A tyrosine on a β-strand of the target, a PepSY domain-containing protein from Pseudomonadota, offered an aromatic surface amid arginines and glutamates. A 70-residue minibinder was varied against this site, with a script choosing the substitutions and applying them to the incumbent, the best design so far. All structures, and every verdict of stronger, weaker or unchanged binding, were computed rather than measured.

Target sequence: MNKQLFRIALPLLLALSAGAASAHGDVKCTTKPKSEWKPHEELAQKLTKEGWQIRRMEATNSCYEVYAKDPKGKRVEAFFDPVTFARVEE

Starting binder: SDQRLRVAMFRVLQAFEALIPDDPRWDAALRRMEEVERSMSERQKERFARGLERGDPRYIGAFYHAVIAP

Here is the predicted structure of the unmutated complex.
């Protein structure tokens, strides 16, 4: 294995070990059925107006899951309650 | 679940991005992650997510070659 691959793999392994505590959790947002959820397009419009650049949006069992650059330009994964559009922390 | 795998993959992507910032491959990686997700059975997704969560070099390497440098 060349030096570049080793340099990448070693710090990655350390970073993943540090984060092990959150490995299994599914984020929970709402208990309301999907028939009561606001349209995902409405969340996308709200986030775009706020300065987010959305790359991917998924509907999970209870959340809208958003992959985006936030207004500060950082790549983030964010979860939103699909009824209130409040951001839910992991 | 699909969420478990997506979260695990995104955390690995963030770790690669921290090592090599501003690489154009990171934008394309999210699309490839979607393709990888669609190509797996539920059992495969669970195994892959667990391997990534544990930092197993076999799964980290597979992620790299499927998503970052296919």
């Amino acid at each position: 294995m060349n030096k570049q691959l080793f340099r990448i793999a070693l710090p990655l392994l350390l970073a993943l070990s540090a984060g092990a505590a959150s490995a299994h959790g599914d984020v929970k947002c709402t208990t309301k059925p999907k028939s009561e959820w606001k349209p995902h397009e409405e969340l996308a419009q709200k986030l775009t107006k706020e300065g987010w650049q959305i790359r991917r949006m998924e509907a999970t069992n209870s959340c809208y899951e958003v992959y985006a650059k936030d207004p500060k330009g950082k790549r983030v994964e964010a979860f939103f309650d699909p009824v209130t559009f409040a951001r839910v922390e992991e | 679940s699909d969420q478990r795998l997506r979260v695990a993959m995104f955390r690995v992507l963030q770790a690669f991005e921290a090592l090599i910032p501003d690489d154009p491959r990171w934008d394309a990686a999210l699309r490839r992650m979607e393709e990888v997700e669609r190509s797996m059975s539920e059992r495969q997704k669970e195994r892959f997510a667990r391997g990534l969560e544990r930092g197993d070099p076999r799964y980290i390497g597979a992620f790299y070659h499927a998503v970052i440098a296919p």

That tyrosine, target Tyr67, initially lay against Arg6 and Phe10 of the binder's first helix and Leu30 of its second. The binder's N-terminal loop met target Asp26, Val27 and Phe79, while acidic residues on helix 2 faced target Arg56 and Arg75. All substitutions below were made in the binder.

## Variant 1: positions 7 and 34

Together, p.Val7Arg and p.Glu34Met were a large gain for predicted binding. On helix 1, Val7 had only grazed the target. Arg7 lay against target Phe79, hydrogen-bonded to the Gly25 backbone and formed a salt bridge with Glu90, a good match for a long, positive side chain. On helix 2, Met34 kept the contact with target Arg56 and added Tyr67.

The binder shifted, bringing its Asp2 against target Thr60 and Asn61 and separating its Glu37 from target Arg56. Neither substitution could be credited alone, and both were carried forward.

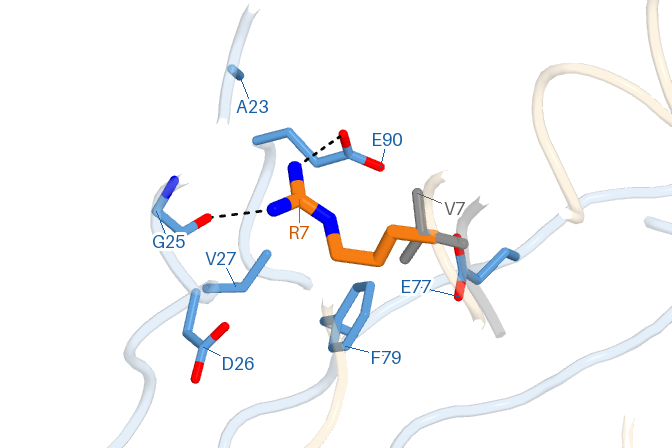
The p.Val7Arg substitution, with the old side chain in gray, the new one in orange and target residues including Gly25, Phe79 and Glu90 in blue. These views use one predicted model apiece and draw its polar contacts as dashes; the description keeps to bonds found in a majority of the models.

## Variant 2: positions 2 and 4

Against the incumbent, the variant with p.Asp2Asn and p.Arg4His lost heavily on predicted affinity. In the N-terminal loop, Asp2 had touched target Thr60 and hydrogen-bonded to Asn61, whereas Asn2 held no stable contact. Position 4, on helix 1, remained peripheral. The carboxylate may have been the better hydrogen-bond acceptor despite nearby target Asp26, although its effect was not isolated.

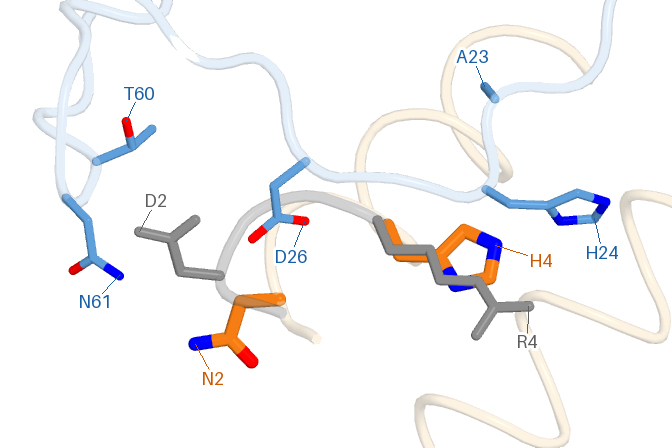
The p.Asp2Asn and p.Arg4His substitutions with target His24, Asp26, Thr60 and Asn61.

## Variant 3: positions 20 and 53

With p.Ile20Tyr and p.Glu53Pro, modelled binding fell far short of the incumbent's. Loop position 20 had no lasting target contact in either form, and position 53 only brushed target Ala18 and Ala21. Proline may have disturbed helix 3, an indirect effect that would fit the shifted pose and the release of binder Asp2 from target Thr60 and Asn61.

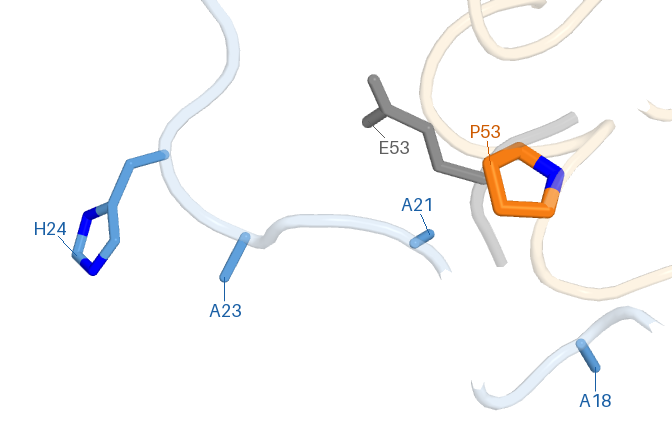
The p.Glu53Pro substitution with target Ala18, Ala21, Ala23 and His24.

## Variant 4: positions 7 and 31

The variant with p.Arg7Val and p.Arg31Glu was predicted to perform much worse than the incumbent. Valine still touched target Phe79 but could not replace the bonds to Gly25 and Glu90. The pose moved, and binder Asp2 lost contacts as well. Glu31, on helix 2, gained a salt bridge with target Arg56, apparently too little to compensate.

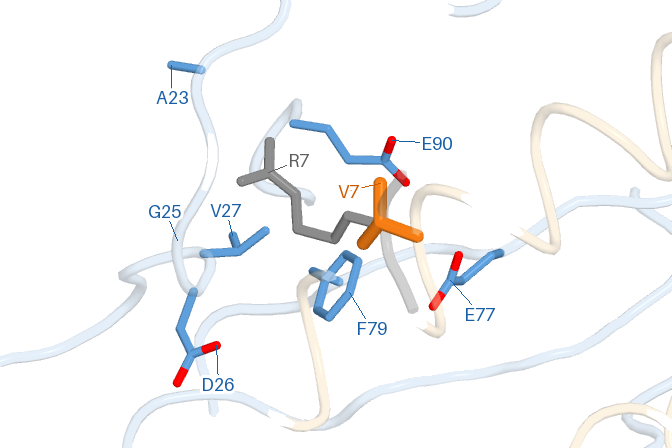
The p.Arg7Val substitution with target Gly25, Phe79 and Glu90.

## Variant 5: position 3

Computed binding placed p.Gln3Arg far below the incumbent. Gln3, in the N-terminal loop, had fitted against target Asp26, Val27 and Phe79 and hydrogen-bonded to the Val27 backbone. Arginine instead paired with target Glu65 and Glu77. The pose shifted, and binder Asp2 and Arg7 lost their hydrogen bonds to the target backbone. This single substitution suggested that the loop's fit mattered more than additional salt bridges.

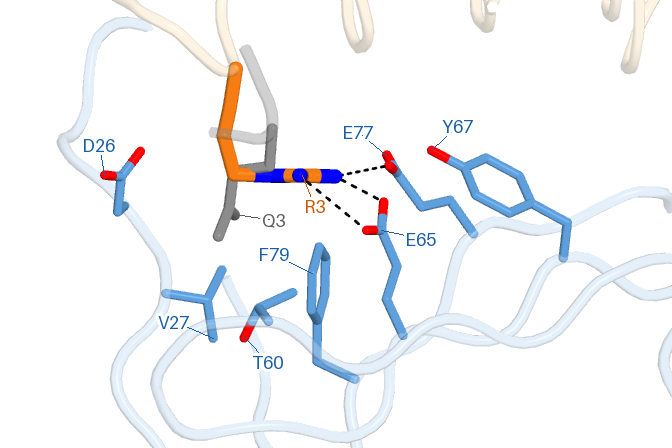
The p.Gln3Arg substitution with target Asp26, Val27, Glu65, Glu77 and Phe79.

## Variant 6: positions 10 and 54

In this binder, p.Phe10Arg with p.Arg54Gln sharply reduced predicted binding. Phe10, on helix 1, had covered target Tyr67, Arg75, Val76 and Glu77. Arginine formed salt bridges with target Glu65, Glu77 and Glu90, but the binder moved and its Gln3 no longer rested against target Val27 and Phe79. Position 54, on helix 3, had no stable contact either way, making loss of the aromatic ring the likelier cause.

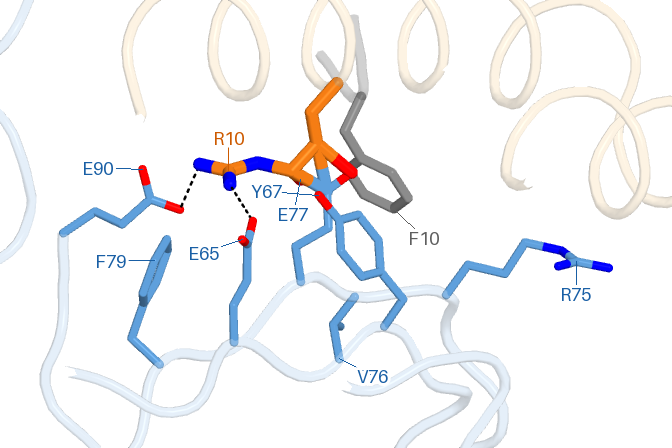
The p.Phe10Arg substitution with target Glu65, Tyr67, Val76, Glu77 and Glu90.

## Variant 7: positions 3 and 64

Combining p.Gln3Glu and p.Tyr64His was a large loss for modelled binding. Glu3 preserved the hydrogen bond to target Val27 but placed a negative charge beside Asp26, and binder Asp2 let go of target Thr60 and Asn61. Repulsion was a plausible explanation. Position 64, on helix 4, made no persistent contact, though an effect on the fold could not be excluded.

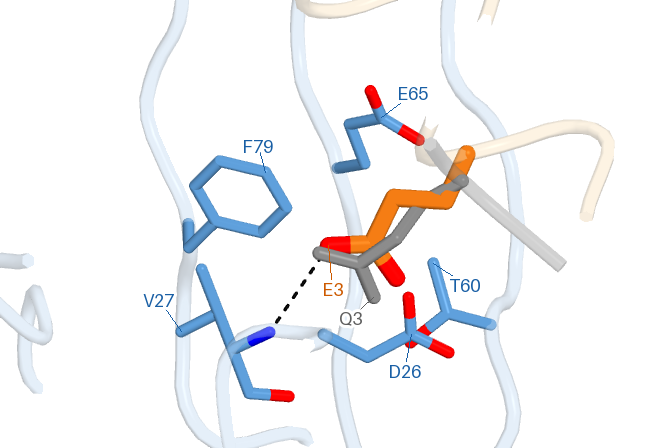
The p.Gln3Glu substitution with target Asp26, Val27 and Phe79.

## Variant 8: positions 30 and 52

The variant with p.Leu30Met and p.Leu52Met roughly tied the incumbent on predicted affinity and was not retained. On helix 2, Met30 lay against target Tyr67 as leucine had, while position 52 on helix 3 stayed out of the interface. The tyrosine seemed to accept either hydrophobic side chain.

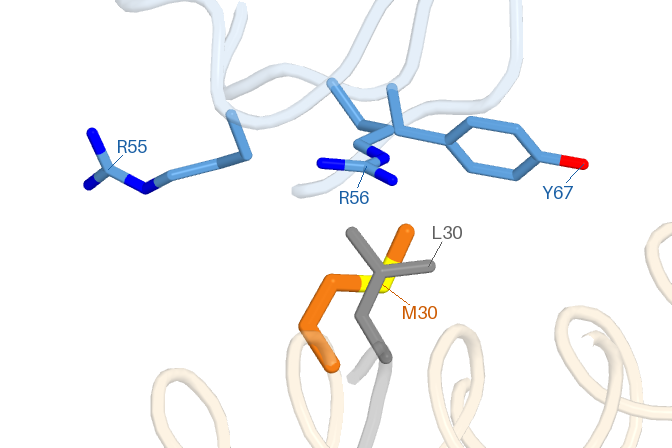
The p.Leu30Met substitution with target Arg55, Arg56 and Tyr67.

## Variant 9: positions 17 and 27

The p.Glu17Ile and p.Asp27Pro variant greatly underperformed the incumbent in computed binding. Loop residue Glu17 had touched target Arg75, and Asp27 had formed salt bridges with target Arg55 and Arg75. The variant could not be placed reliably, leaving its contacts unknown. Proline removed a complementary charge and may also have distorted helix 2.

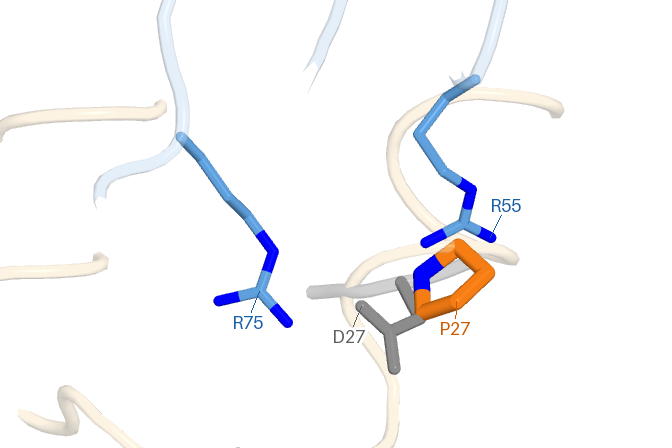
The p.Asp27Pro substitution, overlaid on the earlier design's pose, with target Arg55 and Arg75.

## Variant 10: positions 31 and 34

Against the target, p.Arg31Asp with p.Met34Glu was predicted to perform far worse than the incumbent. Asp31 paired with target Arg55, but binder Asp27 lost that same partner. Glu34 formed a salt bridge with target Arg56 while giving up Tyr67 and approaching the negative Glu58. Lost packing and charge repulsion probably outweighed the new attraction.

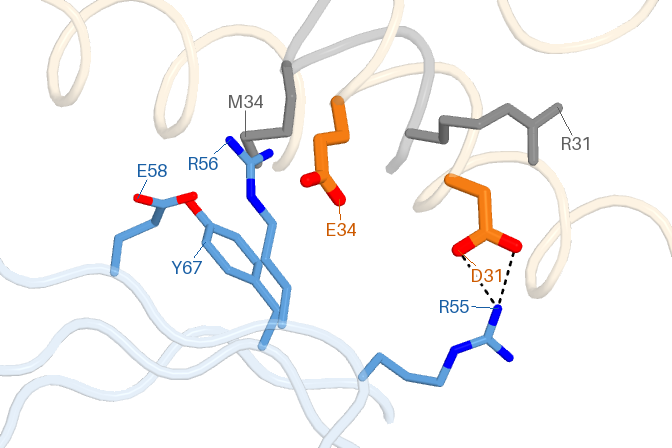
The p.Arg31Asp and p.Met34Glu substitutions with target Arg55, Arg56, Glu58 and Tyr67.

## Variant 11: positions 18 and 31

Predicted binding placed p.Ala18Ser with p.Arg31Glu above the incumbent. Arg31 had scarcely reached target Arg56, whereas the oppositely charged Glu31 formed a salt bridge with it. Loop position 18 had no stable contact before or after, although neighbouring Leu19 now met target Leu14. The salt bridge was the simplest explanation, and unlike in variant 4 it came with binder Arg7 intact, but serine may have contributed. Both substitutions were carried forward.

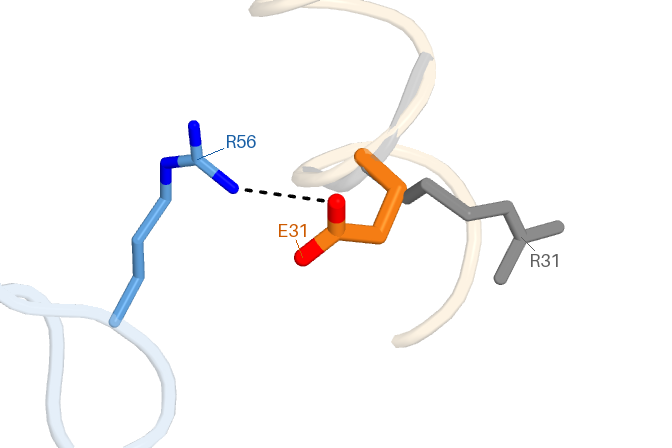
The p.Arg31Glu substitution with target Arg56.

## Variant 12: positions 34 and 37

Introducing p.Met34Glu and p.Glu37Ser greatly reduced expected binding. Glu34 again paired with target Arg56, left Tyr67 and sat near Glu58, and binder Asp2 lost its hold on target Thr60 and Asn61. Position 37, further along helix 2, had no lasting contact in either form. The repeated result strengthened the case for methionine over glutamate at position 34.

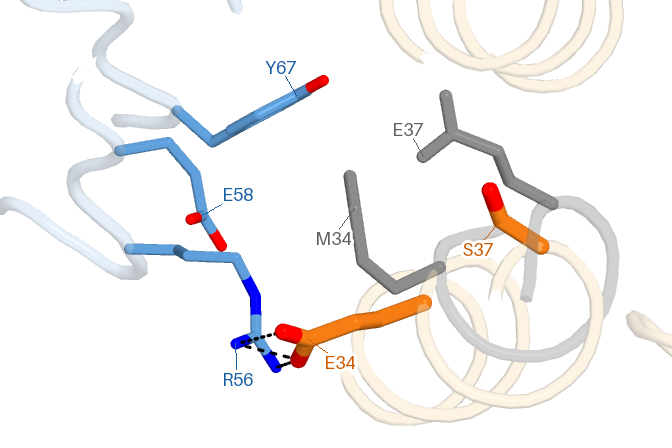
The p.Met34Glu and p.Glu37Ser substitutions with target Arg56, Glu58 and Tyr67.

## Variant 13: position 17

On its own, p.Glu17Pro was a gain for predicted binding and was carried forward. Glu17 had formed a salt bridge with target Arg75, which proline hardly touched. As the binder resettled, however, its Ile20 came against that arginine and made a backbone hydrogen bond to it, and its Asp23 met target Arg55. Binder Phe16 parted from target Leu10 and Leu14, and binder Leu19 from the latter. Proline may have restricted the loop to a shape that suited the new arrangement.

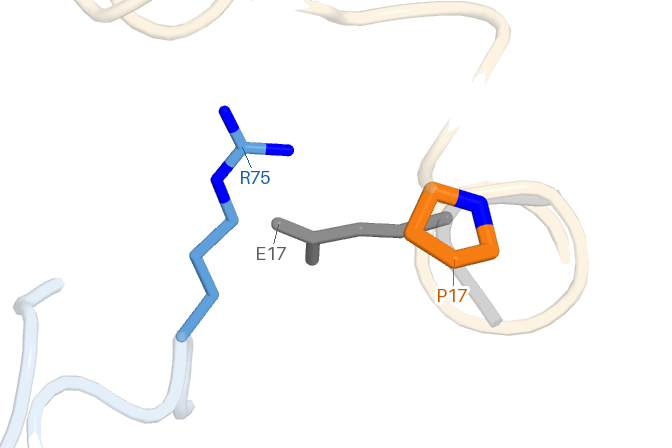
The p.Glu17Pro substitution with target Arg75.

## Variant 14: positions 11 and 30

The variant with p.Arg11Lys and p.Leu30Gln lost to the incumbent on modelled affinity. On helix 1, Lys11 gained a salt bridge with target Glu90 where Arg11 had lacked a stable partner. Gln30 kept leucine's contact with target Tyr67 but not with Arg56. The pose shifted, exchanging contacts at binder Ile20 and Asp23 for others at Pro21 and Asp22. A polar amide may have suited position 30 less well, though the two effects were not separated.

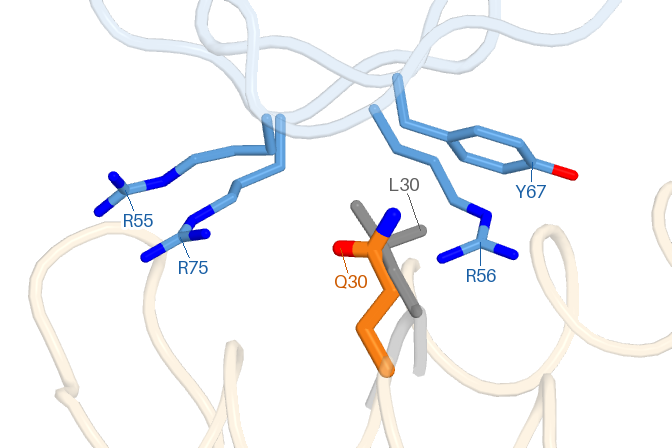
The p.Leu30Gln substitution with target Arg55, Arg56, Tyr67 and Arg75.

## Variant 15: positions 20 and 26

With p.Ile20Val and p.Trp26Phe, predicted binding trailed the incumbent's by a wide margin. Val20 lost both the packing and the backbone hydrogen bond with target Arg75. On helix 2, Trp26 had spanned target Arg55 and Arg75, but phenylalanine reached only the latter. Contacts at binder Asp2 also disappeared. The smaller side chains probably covered the two arginines less effectively.

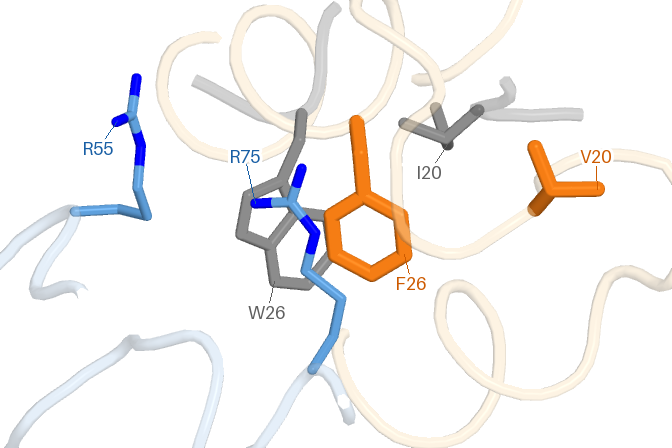
The p.Ile20Val and p.Trp26Phe substitutions with target Arg55 and Arg75.

## Variant 16: positions 7 and 23

The p.Arg7Asp and p.Asp23Trp variant performed much worse than the incumbent in the predictions. No dependable pose emerged, so only the old contacts offered clues. Aspartate put a negative charge where Arg7 had paired with target Glu90, while tryptophan removed the helix 2 carboxylate that had bridged target Arg55 and Lys69. Either could have been responsible.

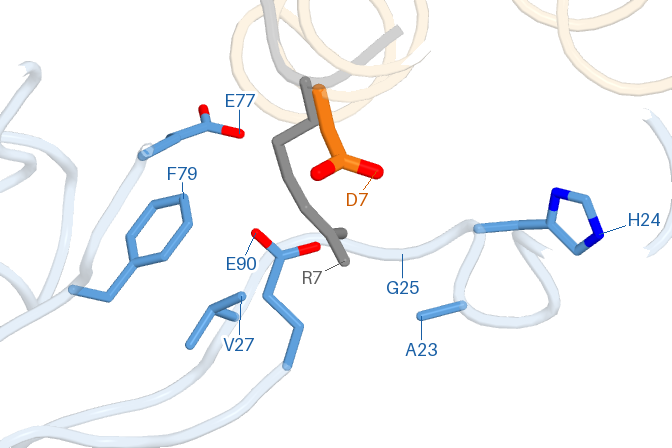
The p.Arg7Asp substitution with target Gly25, Glu77, Phe79 and Glu90.

## Variant 17: positions 7 and 34

Computed binding put p.Arg7Ala with p.Met34Arg far below the incumbent. The binder's placement was again uncertain. Alanine could not reproduce arginine's bonds to target Gly25 and Glu90, and Arg34 introduced a positive charge where methionine had rested against target Arg56 and Tyr67. Both helices may therefore have lost support.

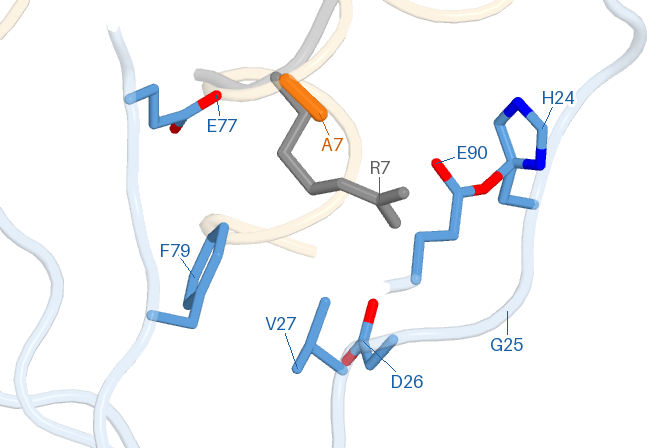
The p.Arg7Ala substitution, overlaid on the earlier design's pose, with target Gly25, Phe79 and Glu90.

## The resulting design

The best design was variant 13, which carried p.Val7Arg, p.Glu17Pro, p.Ala18Ser, p.Arg31Glu and p.Glu34Met. Its predicted binding was far better than the starting design's, and its interface was modelled with confidence.

Final binder: SDQRLRRAMFRVLQAFPSLIPDDPRWDAALERMMEVERSMSERQKERFARGLERGDPRYIGAFYHAVIAP

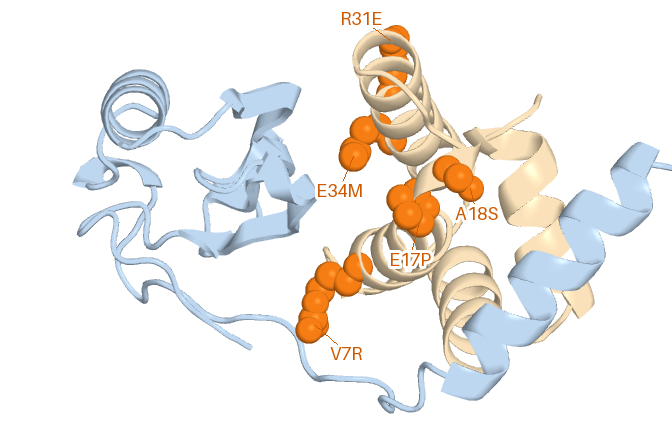
The final complex, with the target in pale blue, the binder in pale orange and side chains that differ from the start as orange spheres.

Near the binder's N-terminus, the predictions favored side chains that hydrogen-bonded to the target backbone: Asp2 to target Asn61, a neutral Gln3 to target Val27, and Arg7 to target Gly25, with enough reach to pair with target Glu90. Around target Tyr67, they favored an aromatic Phe10, leucine or methionine at position 30, and Met34. Along the target's basic patch of Arg55, Arg56, Lys69 and Arg75, they favored acids at binder positions 23, 27 and 31 and the bulk of Ile20 and Trp26, with Pro17 in the loop. Only positions 3 and 17 were varied alone, so the other preferences were inferred from paired substitutions.

The predictions argued against charge at positions 3, 10 and 34, short side chains at 7, a polar residue at 30, smaller residues at 20 and 26, and proline within helices. New salt bridges generally failed to compensate when a variant gave up the N-terminal hydrogen bonds or the hydrophobic cover on target Tyr67.